Engineer: The target is a thioredoxin-like protein from Tenacibaculum: MKLITTLFISLFLITQVQAQDSAEVIMNKAMQKAQKEKKNILLKYGASWCTWCKKMDQKIKSTTCKSLFEKNYVIVNLTVFEPSRNKHLENSGASELLEKQNGTTAGLPFWVILDNKGKVLEDCFNSSNQNLGCPKAPSEIQQFIDKIKRTSKLSQKELDMITAEFKRRH

The starting design is a 68-residue minibinder: GYENFSRAELKREKKKLERQLFEIVDQIKAVMADDGLSEGERQAKLDALQAKYMRTYNAYMEVEKLLQ

Co-folded model of the target and the binder:
Amino acid sequence: MKLITTLFISLFLITQVQAQDSAEVIMNKAMQKAQKEKKNILLKYGASWCTWCKKMDQKIKSTTCKSLFEKNYVIVNLTVFEPSRNKHLENSGASELLEKQNGTTAGLPFWVILDNKGKVLEDCFNSSNQNLGCPKAPSEIQQFIDKIKRTSKLSQKELDMITAEFKRRH
Amino acid sequence: GYENFSRAELKREKKKLERQLFEIVDQIKAVMADDGLSEGERQAKLDALQAKYMRTYNAYMEVEKLLQ
């Protein structure tokens, strides 16, 4: 009952919420959970119009990957760059946090891996300052996997499962 | 840039950029719904549209900052 009501309210809240939690509230809760569970934070920025953001979410939430990511990360999604009619979808303060992480002009999805105190461990930039985004090319996927390896306790077999999922076409 | 625009010109430019952002979102939806596109064609069109969105959005934000 309450989960069904929450689902319907969440659909309305996507259309109504400028009262969605701020980025500050979300990040404080994420850090508390990450500290309790001894996990890092996978922070992803997206927008309702961003098709690659949706694809990355689908891959992370896939049957193959969901437990692998959730066991190793507190996953946080923040919404930015919405046009005026959709500004209620944004988390207040998210654009400012993204700016501090050098993401304002990098494109979406933009992601950062943080420790449980909010310190940046890895981000989505490659060595040429290009955004990996939702990695699709083999080299992009390998760089993403290397960053996941450095910030998780995933085995090589588990990393190979994630690699296969990101290589899968839709 | 916009540094030499009057306040009236900035307000008009803001409305133009807002319209362009909505148009790009509608074009993204149309590309997603176009079953006639190959996967590669769809991806190329979406990448171009999303890049155009970000350029237009950055211009919008520049205008917004000048109006503050």

Where does it sit?

Analyst: Two binder helices cover the target's Trp49, Cys50, Thr51 and Trp52, and its loop from Phe81 to Arg85. Target Lys55, Lys87, Lys136, Arg169 and His170 lie nearby. Every structure and effect here is computed, with no binding measurements behind it. Each mutant is compared with the parent, the best design so far.

Engineer: What do p.Gln50Gly and p.Tyr57Gln do together, on the binder's second helix?

Analyst: They are predicted to impair binding severely, leaving no reliable pose. In the parent, Gln50 rests on target Trp49 and hydrogen-bonds to Thr51, while Tyr57 lies against target Phe81 and hydrogen-bonds to Lys87. Either loss could matter.

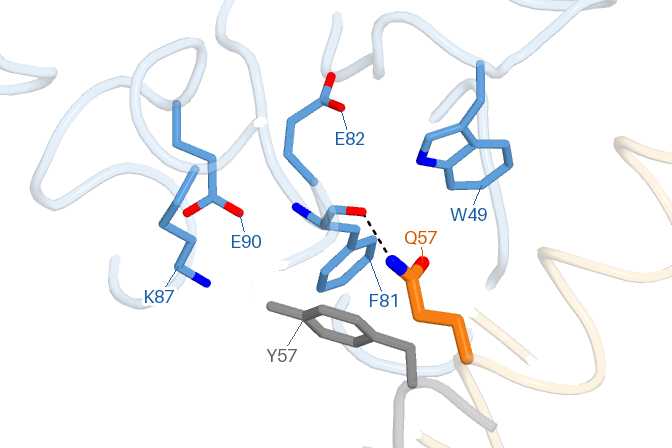
The p.Tyr57Gln swap near target Phe81 and Lys87, with old side chains gray, new ones orange and target residues blue in all close-ups. Only one of the repeated predictions is pictured each time, with dashes for its possible hydrogen bonds; the description keeps to bonds found in a majority of the models.

Engineer: And p.Gln50Gly alone?

Analyst: That is predicted to be neutral. Glycine gives up the bonds to target Thr51 and only grazes Trp49, while binder Gln43 gains a hydrogen bond to target Lys55. The previous loss therefore probably involves position 57.

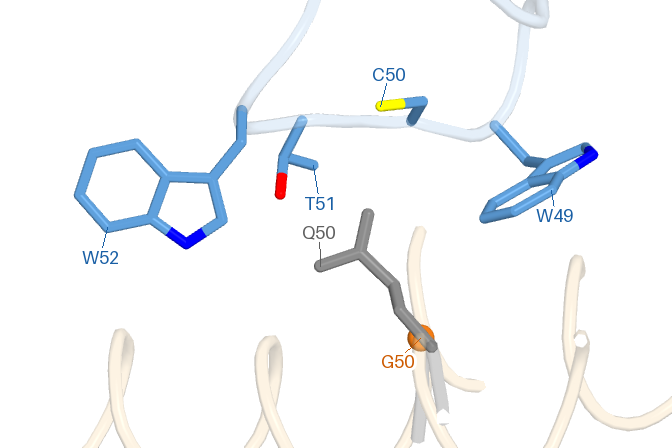
The p.Gln50Gly swap beside target Trp49 and Thr51.

Engineer: How about p.Glu39Lys with p.Tyr57Trp?

Analyst: This mutant is expected to hurt badly. Lys39 touches target His170 but loses glutamate's salt bridge to Arg169. Trp57 keeps target Phe81 and reaches Glu82, without the hydrogen bond to Lys87. Charge reversal or the larger ring could be responsible.

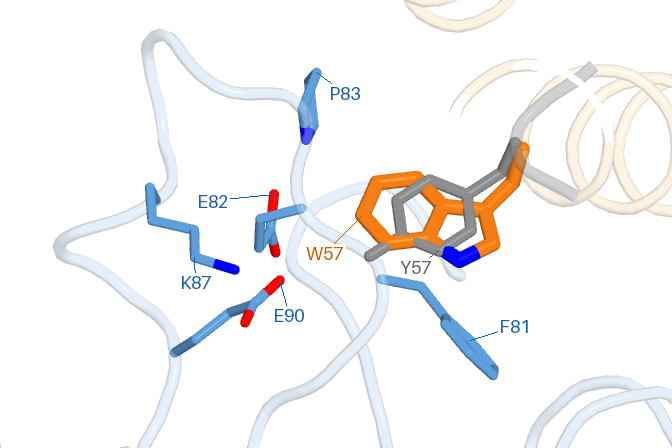
The p.Tyr57Trp swap near target Phe81, Glu82 and Lys87.

Engineer: What about p.Gln50Arg?

Analyst: It is predicted to be strongly deleterious, with no dependable placement. Since glycine is tolerated, losing glutamine's contacts seems insufficient as an explanation. A long, positive side chain may fit poorly against target Trp49 and Thr51.

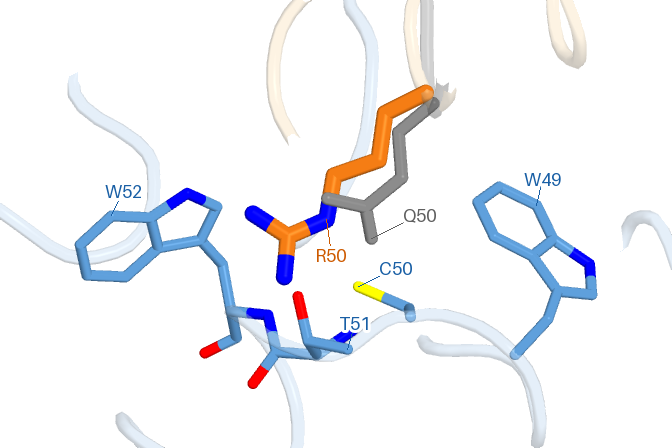
The p.Gln50Arg swap overlaid on the parent's pose, beside target Trp49 and Thr51.

Engineer: Take p.Met32Ile and p.Leu46Val, one on each helix.

Analyst: The pair is expected to hurt. Both positions touch target Thr51 before and after, so the contacts don't explain it. Beta-branched residues generally suit helices less well, which may contribute.

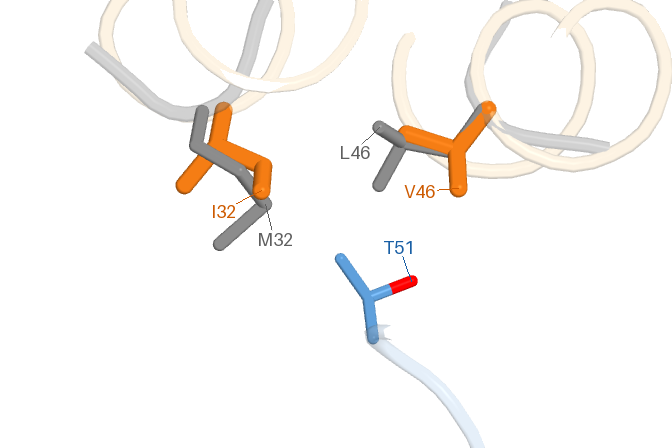
The p.Met32Ile and p.Leu46Val swaps around target Thr51.

Engineer: And p.Phe22Met with p.Ile28Tyr, on the first helix?

Analyst: Together they are predicted to impair binding greatly. Met22 keeps phenylalanine's contacts with target Pro83 and Arg85. Tyr28 presses on target Trp49 and Thr51, which isoleucine only brushes. Binder Gln50 trades a hydrogen bond to target Thr51 for one to Leu108's backbone, so the added bulk may disturb the fit.

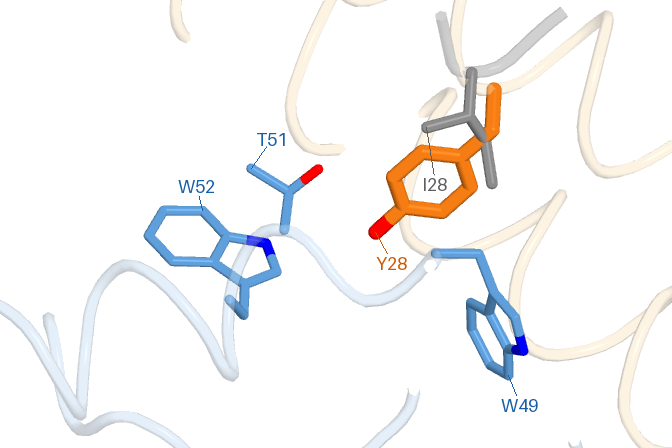
The p.Ile28Tyr swap beside target Trp49, Thr51 and Trp52.

Engineer: What happens with p.Gln50Met and p.Tyr53Met?

Analyst: They are predicted to be deleterious. Both methionines touch target Trp49, with Met50 also reaching Cys50 and Trp52, and Met53 reaching Pro83. Gone are Gln50's hydrogen bonds to target Thr51 and Tyr53's to Trp49 and the Phe81 backbone. Nonpolar contact apparently doesn't compensate.

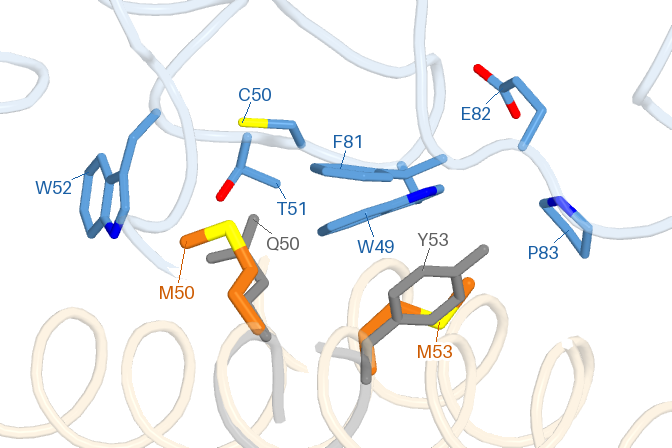
The p.Gln50Met and p.Tyr53Met swaps near target Trp49, Thr51 and Phe81.

Engineer: How does p.Phe22Trp with p.Tyr53Ile fare?

Analyst: A large loss is predicted: the pair is expected to hurt. Trp22 adds target Asn86 to its Pro83 and Arg85 contacts. Ile53 still meets target Trp49 but cannot make tyrosine's hydrogen bonds. That makes position 53 a suspect, though neither swap is isolated.

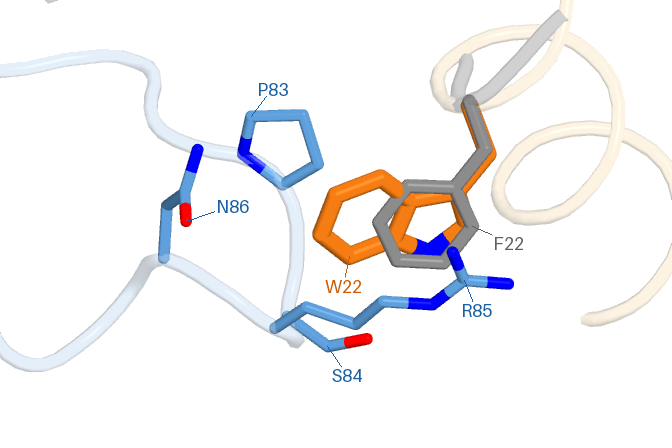
The p.Phe22Trp swap near target Pro83, Arg85 and Asn86.

Engineer: And p.Tyr57Glu?

Analyst: It is predicted to impair binding sharply, and the pose becomes uncertain. Glutamate might pair with target Lys87, but it removes the ring lying against Phe81 and brings negative charge near Glu82 and Glu90. The ring probably matters.

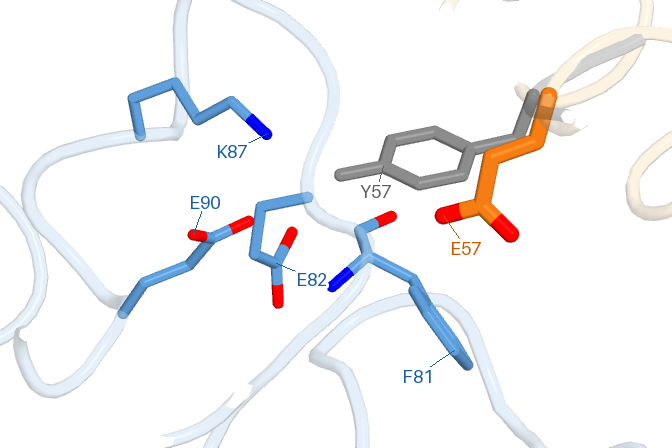
The p.Tyr57Glu swap overlaid on the parent's pose, near target Phe81, Glu82, Lys87 and Glu90.

Engineer: What about p.Tyr60Trp, farther along the second helix?

Analyst: This swap is predicted to improve binding. Tyr60 has no consistent target contact, whereas tryptophan reaches target Lys87. Its broad ring may cover the lysine's hydrocarbon stem, extending the interface. This mutant becomes the parent.

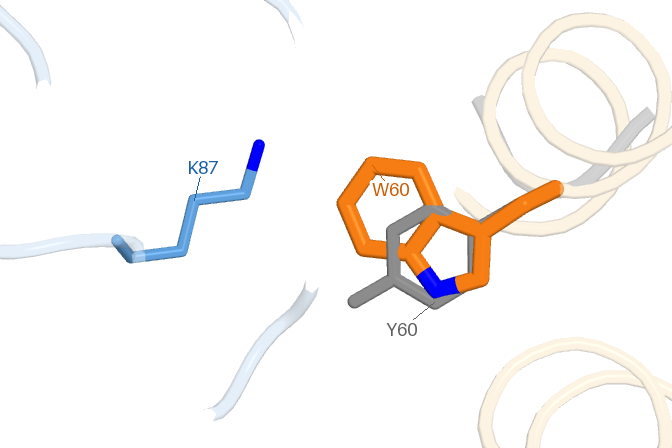
The p.Tyr60Trp swap beside target Lys87.

Engineer: What does p.Glu39Asp do?

Analyst: It is expected to hurt. In this parent, Glu39 touches and hydrogen-bonds to target His170. The shorter aspartate forms a salt bridge to Arg169 instead, so keeping the charge is apparently not enough.

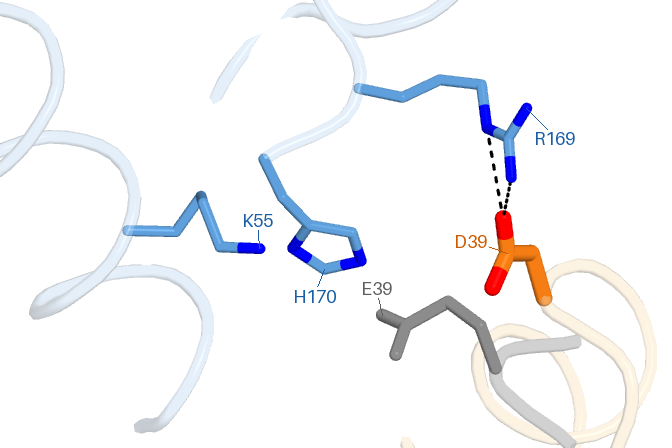
The p.Glu39Asp swap near target Arg169 and His170.

Engineer: Consider p.Tyr53Arg with p.Tyr57Lys.

Analyst: The combination is predicted to be highly deleterious, and no trustworthy pose emerges. Both rings over target Trp49 and Phe81 give way to flexible, positive chains, probably poor partners for this aromatic patch with Lys87 nearby.

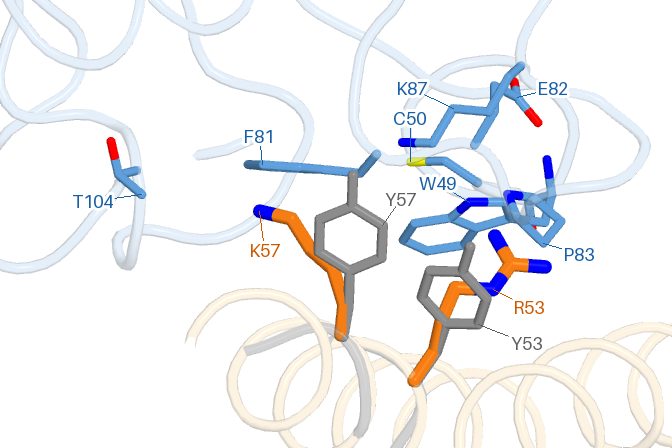
The p.Tyr53Arg and p.Tyr57Lys swaps overlaid on the parent's pose, near target Trp49, Phe81 and Lys87.

Engineer: And p.Gln43Arg, early in the second helix?

Analyst: Arginine is predicted to impair binding. It keeps target Trp52 but loses glutamine's hydrogen bond to Lys55 and touches Lys136, so like charges may repel. Binder Ile28 also loses target Trp49, although Glu39 regains its salt bridge to Arg169.

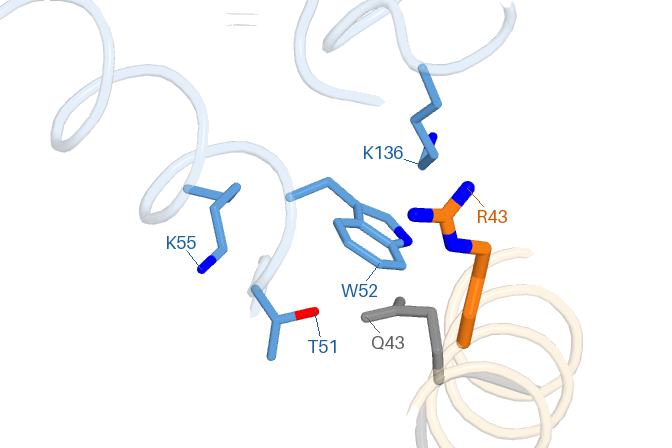
The p.Gln43Arg swap near target Trp52, Lys55 and Lys136.

Engineer: How about p.Glu39Ala?

Analyst: It is expected to hurt a great deal, leaving the binder's placement unresolved. Alanine removes the side chain that meets target His170. Reach may matter here, though that contact hardly explains so large an effect.

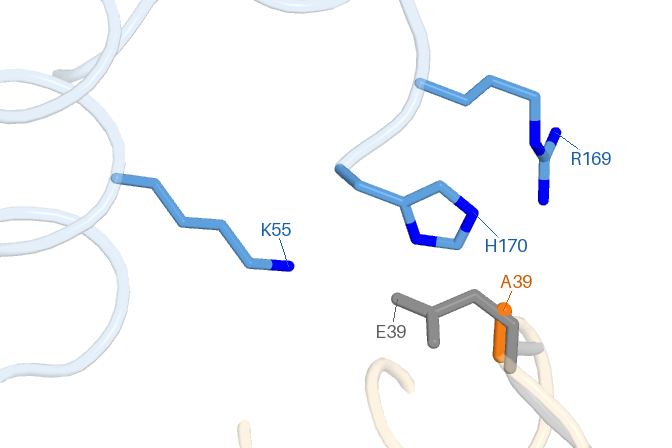
The p.Glu39Ala swap overlaid on the parent's pose, near target Arg169 and His170.

Engineer: What do p.Phe22Glu and p.Gln50Glu do?

Analyst: Together they are predicted to be beneficial. Phe22 only leans on target Arg85, whereas Glu22 forms a salt bridge with it, touches Pro83 and hydrogen-bonds to the Ser84 and Arg85 backbone. Gln50 meets only target Trp49 in this parent, while Glu50 adds Cys50 and hydrogen bonds to Thr51's side chain and backbone.

Binder Asp26 also pairs with target Arg85, although binder Lys29 brings a like charge close. Binder Tyr53 loses its hydrogen bond to target Trp49, and Trp60 leaves Lys87. The new polar pairings plausibly outweigh these losses, but neither swap can be credited alone. Both carry into the new parent.

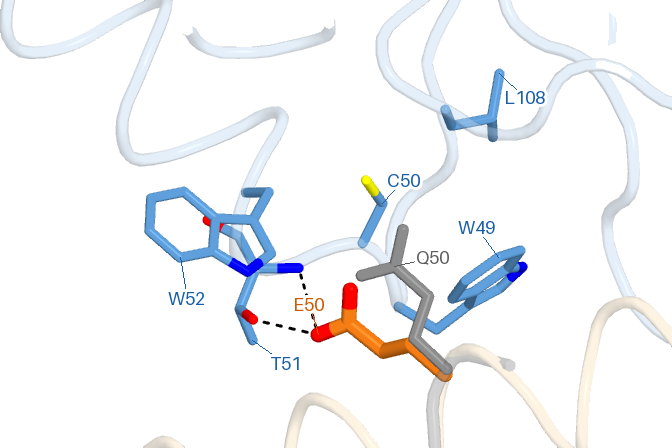
The p.Gln50Glu swap beside target Trp49, Cys50 and Thr51.

Engineer: And p.Glu39Tyr?

Analyst: No real change is predicted. Glu39 now only skims target His170, and tyrosine rests against Arg169 instead. This parent may depend little on position 39, or tyrosine may supply enough reach. Glutamate stays.

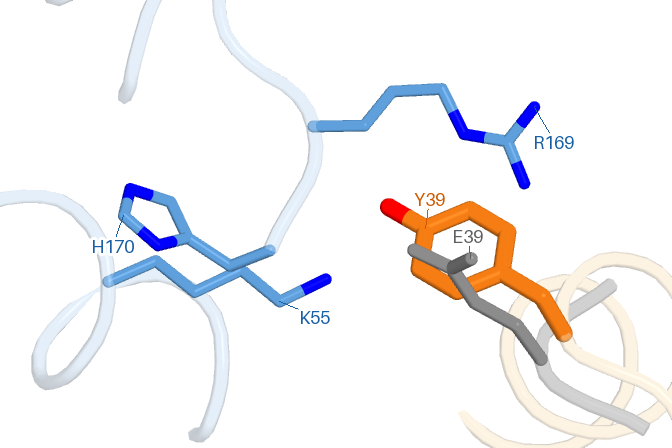
The p.Glu39Tyr swap near target Arg169 and His170.

Engineer: What about p.Val25Tyr, on the first helix, with p.Tyr57Phe?

Analyst: The mutant is predicted to be neutral and is not kept. Tyr25 retains valine's contacts with target Trp49 and Pro83, adds Arg85 and hydrogen-bonds to Asn86. Phe57 keeps target Phe81 without the bond to Lys87. The hydroxyl at 57 may be dispensable, or the swaps may offset each other.

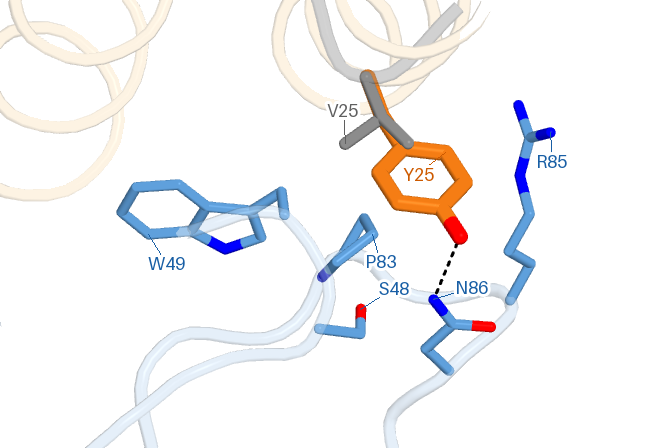
The p.Val25Tyr swap near target Trp49, Pro83, Arg85 and Asn86.

Engineer: And p.Glu50Leu with p.Met54Lys?

Analyst: These are predicted to impair binding heavily, with no convincing pose. Leucine cannot make Glu50's hydrogen bonds to target Thr51, and lysine puts a charge where Met54 nestles against target Trp49 and Phe81. Either could be costly.

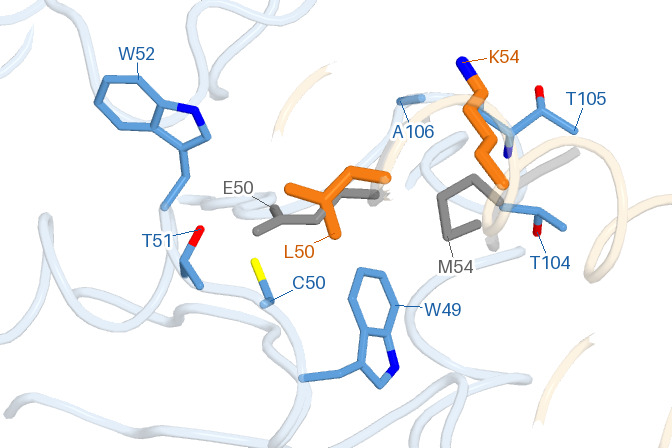
The p.Glu50Leu and p.Met54Lys swaps overlaid on the parent's pose, near target Trp49, Thr51 and Thr104.

Engineer: What does p.Asp47Glu do, on the second helix?

Analyst: It is expected to make little difference. The longer acid exchanges a hydrogen bond to target Trp52 for a salt bridge to Lys136, while binder Gln43 loses its bond to target Lys55. The trade seems even, and aspartate stays.

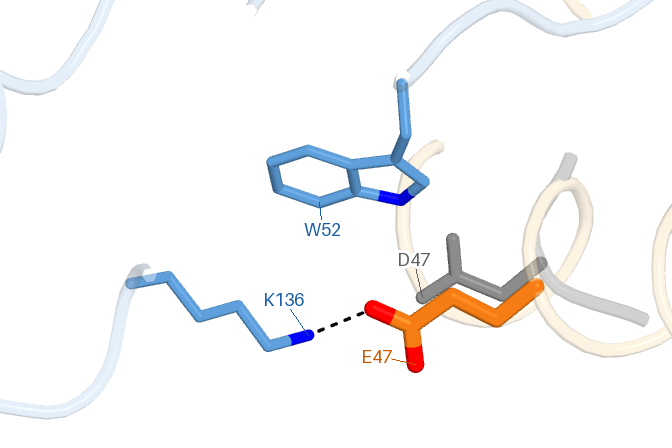
The p.Asp47Glu swap near target Trp52 and Lys136.

Engineer: Which design is best overall?

Analyst: The one carrying p.Tyr60Trp, p.Phe22Glu and p.Gln50Glu. It has a confidently modelled interface and is predicted to bind far better than the start: GYENFSRAELKREKKKLERQLEEIVDQIKAVMADDGLSEGERQAKLDALEAKYMRTYNAWMEVEKLLQ

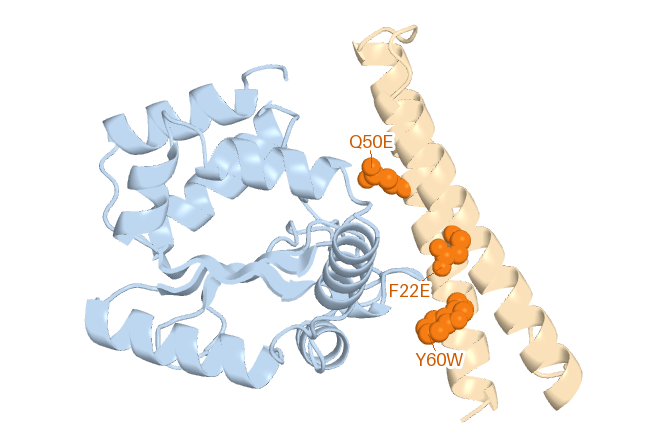
The final complex, with the target pale blue, the binder pale orange and side chains that differ from the start as orange spheres.

Engineer: So what does this target want?

Analyst: The predictions favor an aromatic and nonpolar core over target Trp49 and Phe81, built from binder Tyr53, Met54 and a tyrosine or perhaps phenylalanine at 57. Binder Val25 and Ile28 also cover target Trp49, while Met32 and Leu46 meet Thr51.

Around that core, they favor glutamates at binder 22 and 50 together, facing target Arg85 and Thr51, with Asp26 also pairing with Arg85. Glutamine suits 43, near target Trp52 and Lys55, and either acid suits 47. Tryptophan is favored at 60, although its contact with target Lys87 does not persist.

They disfavor arginine at binder 43 or 50, shortening Glu39 and glutamate at 57. From paired swaps, and so less certainly, they also disfavor losing the ring at 53, lysine at 54, bulk at 28 and beta-branching at 32 and 46.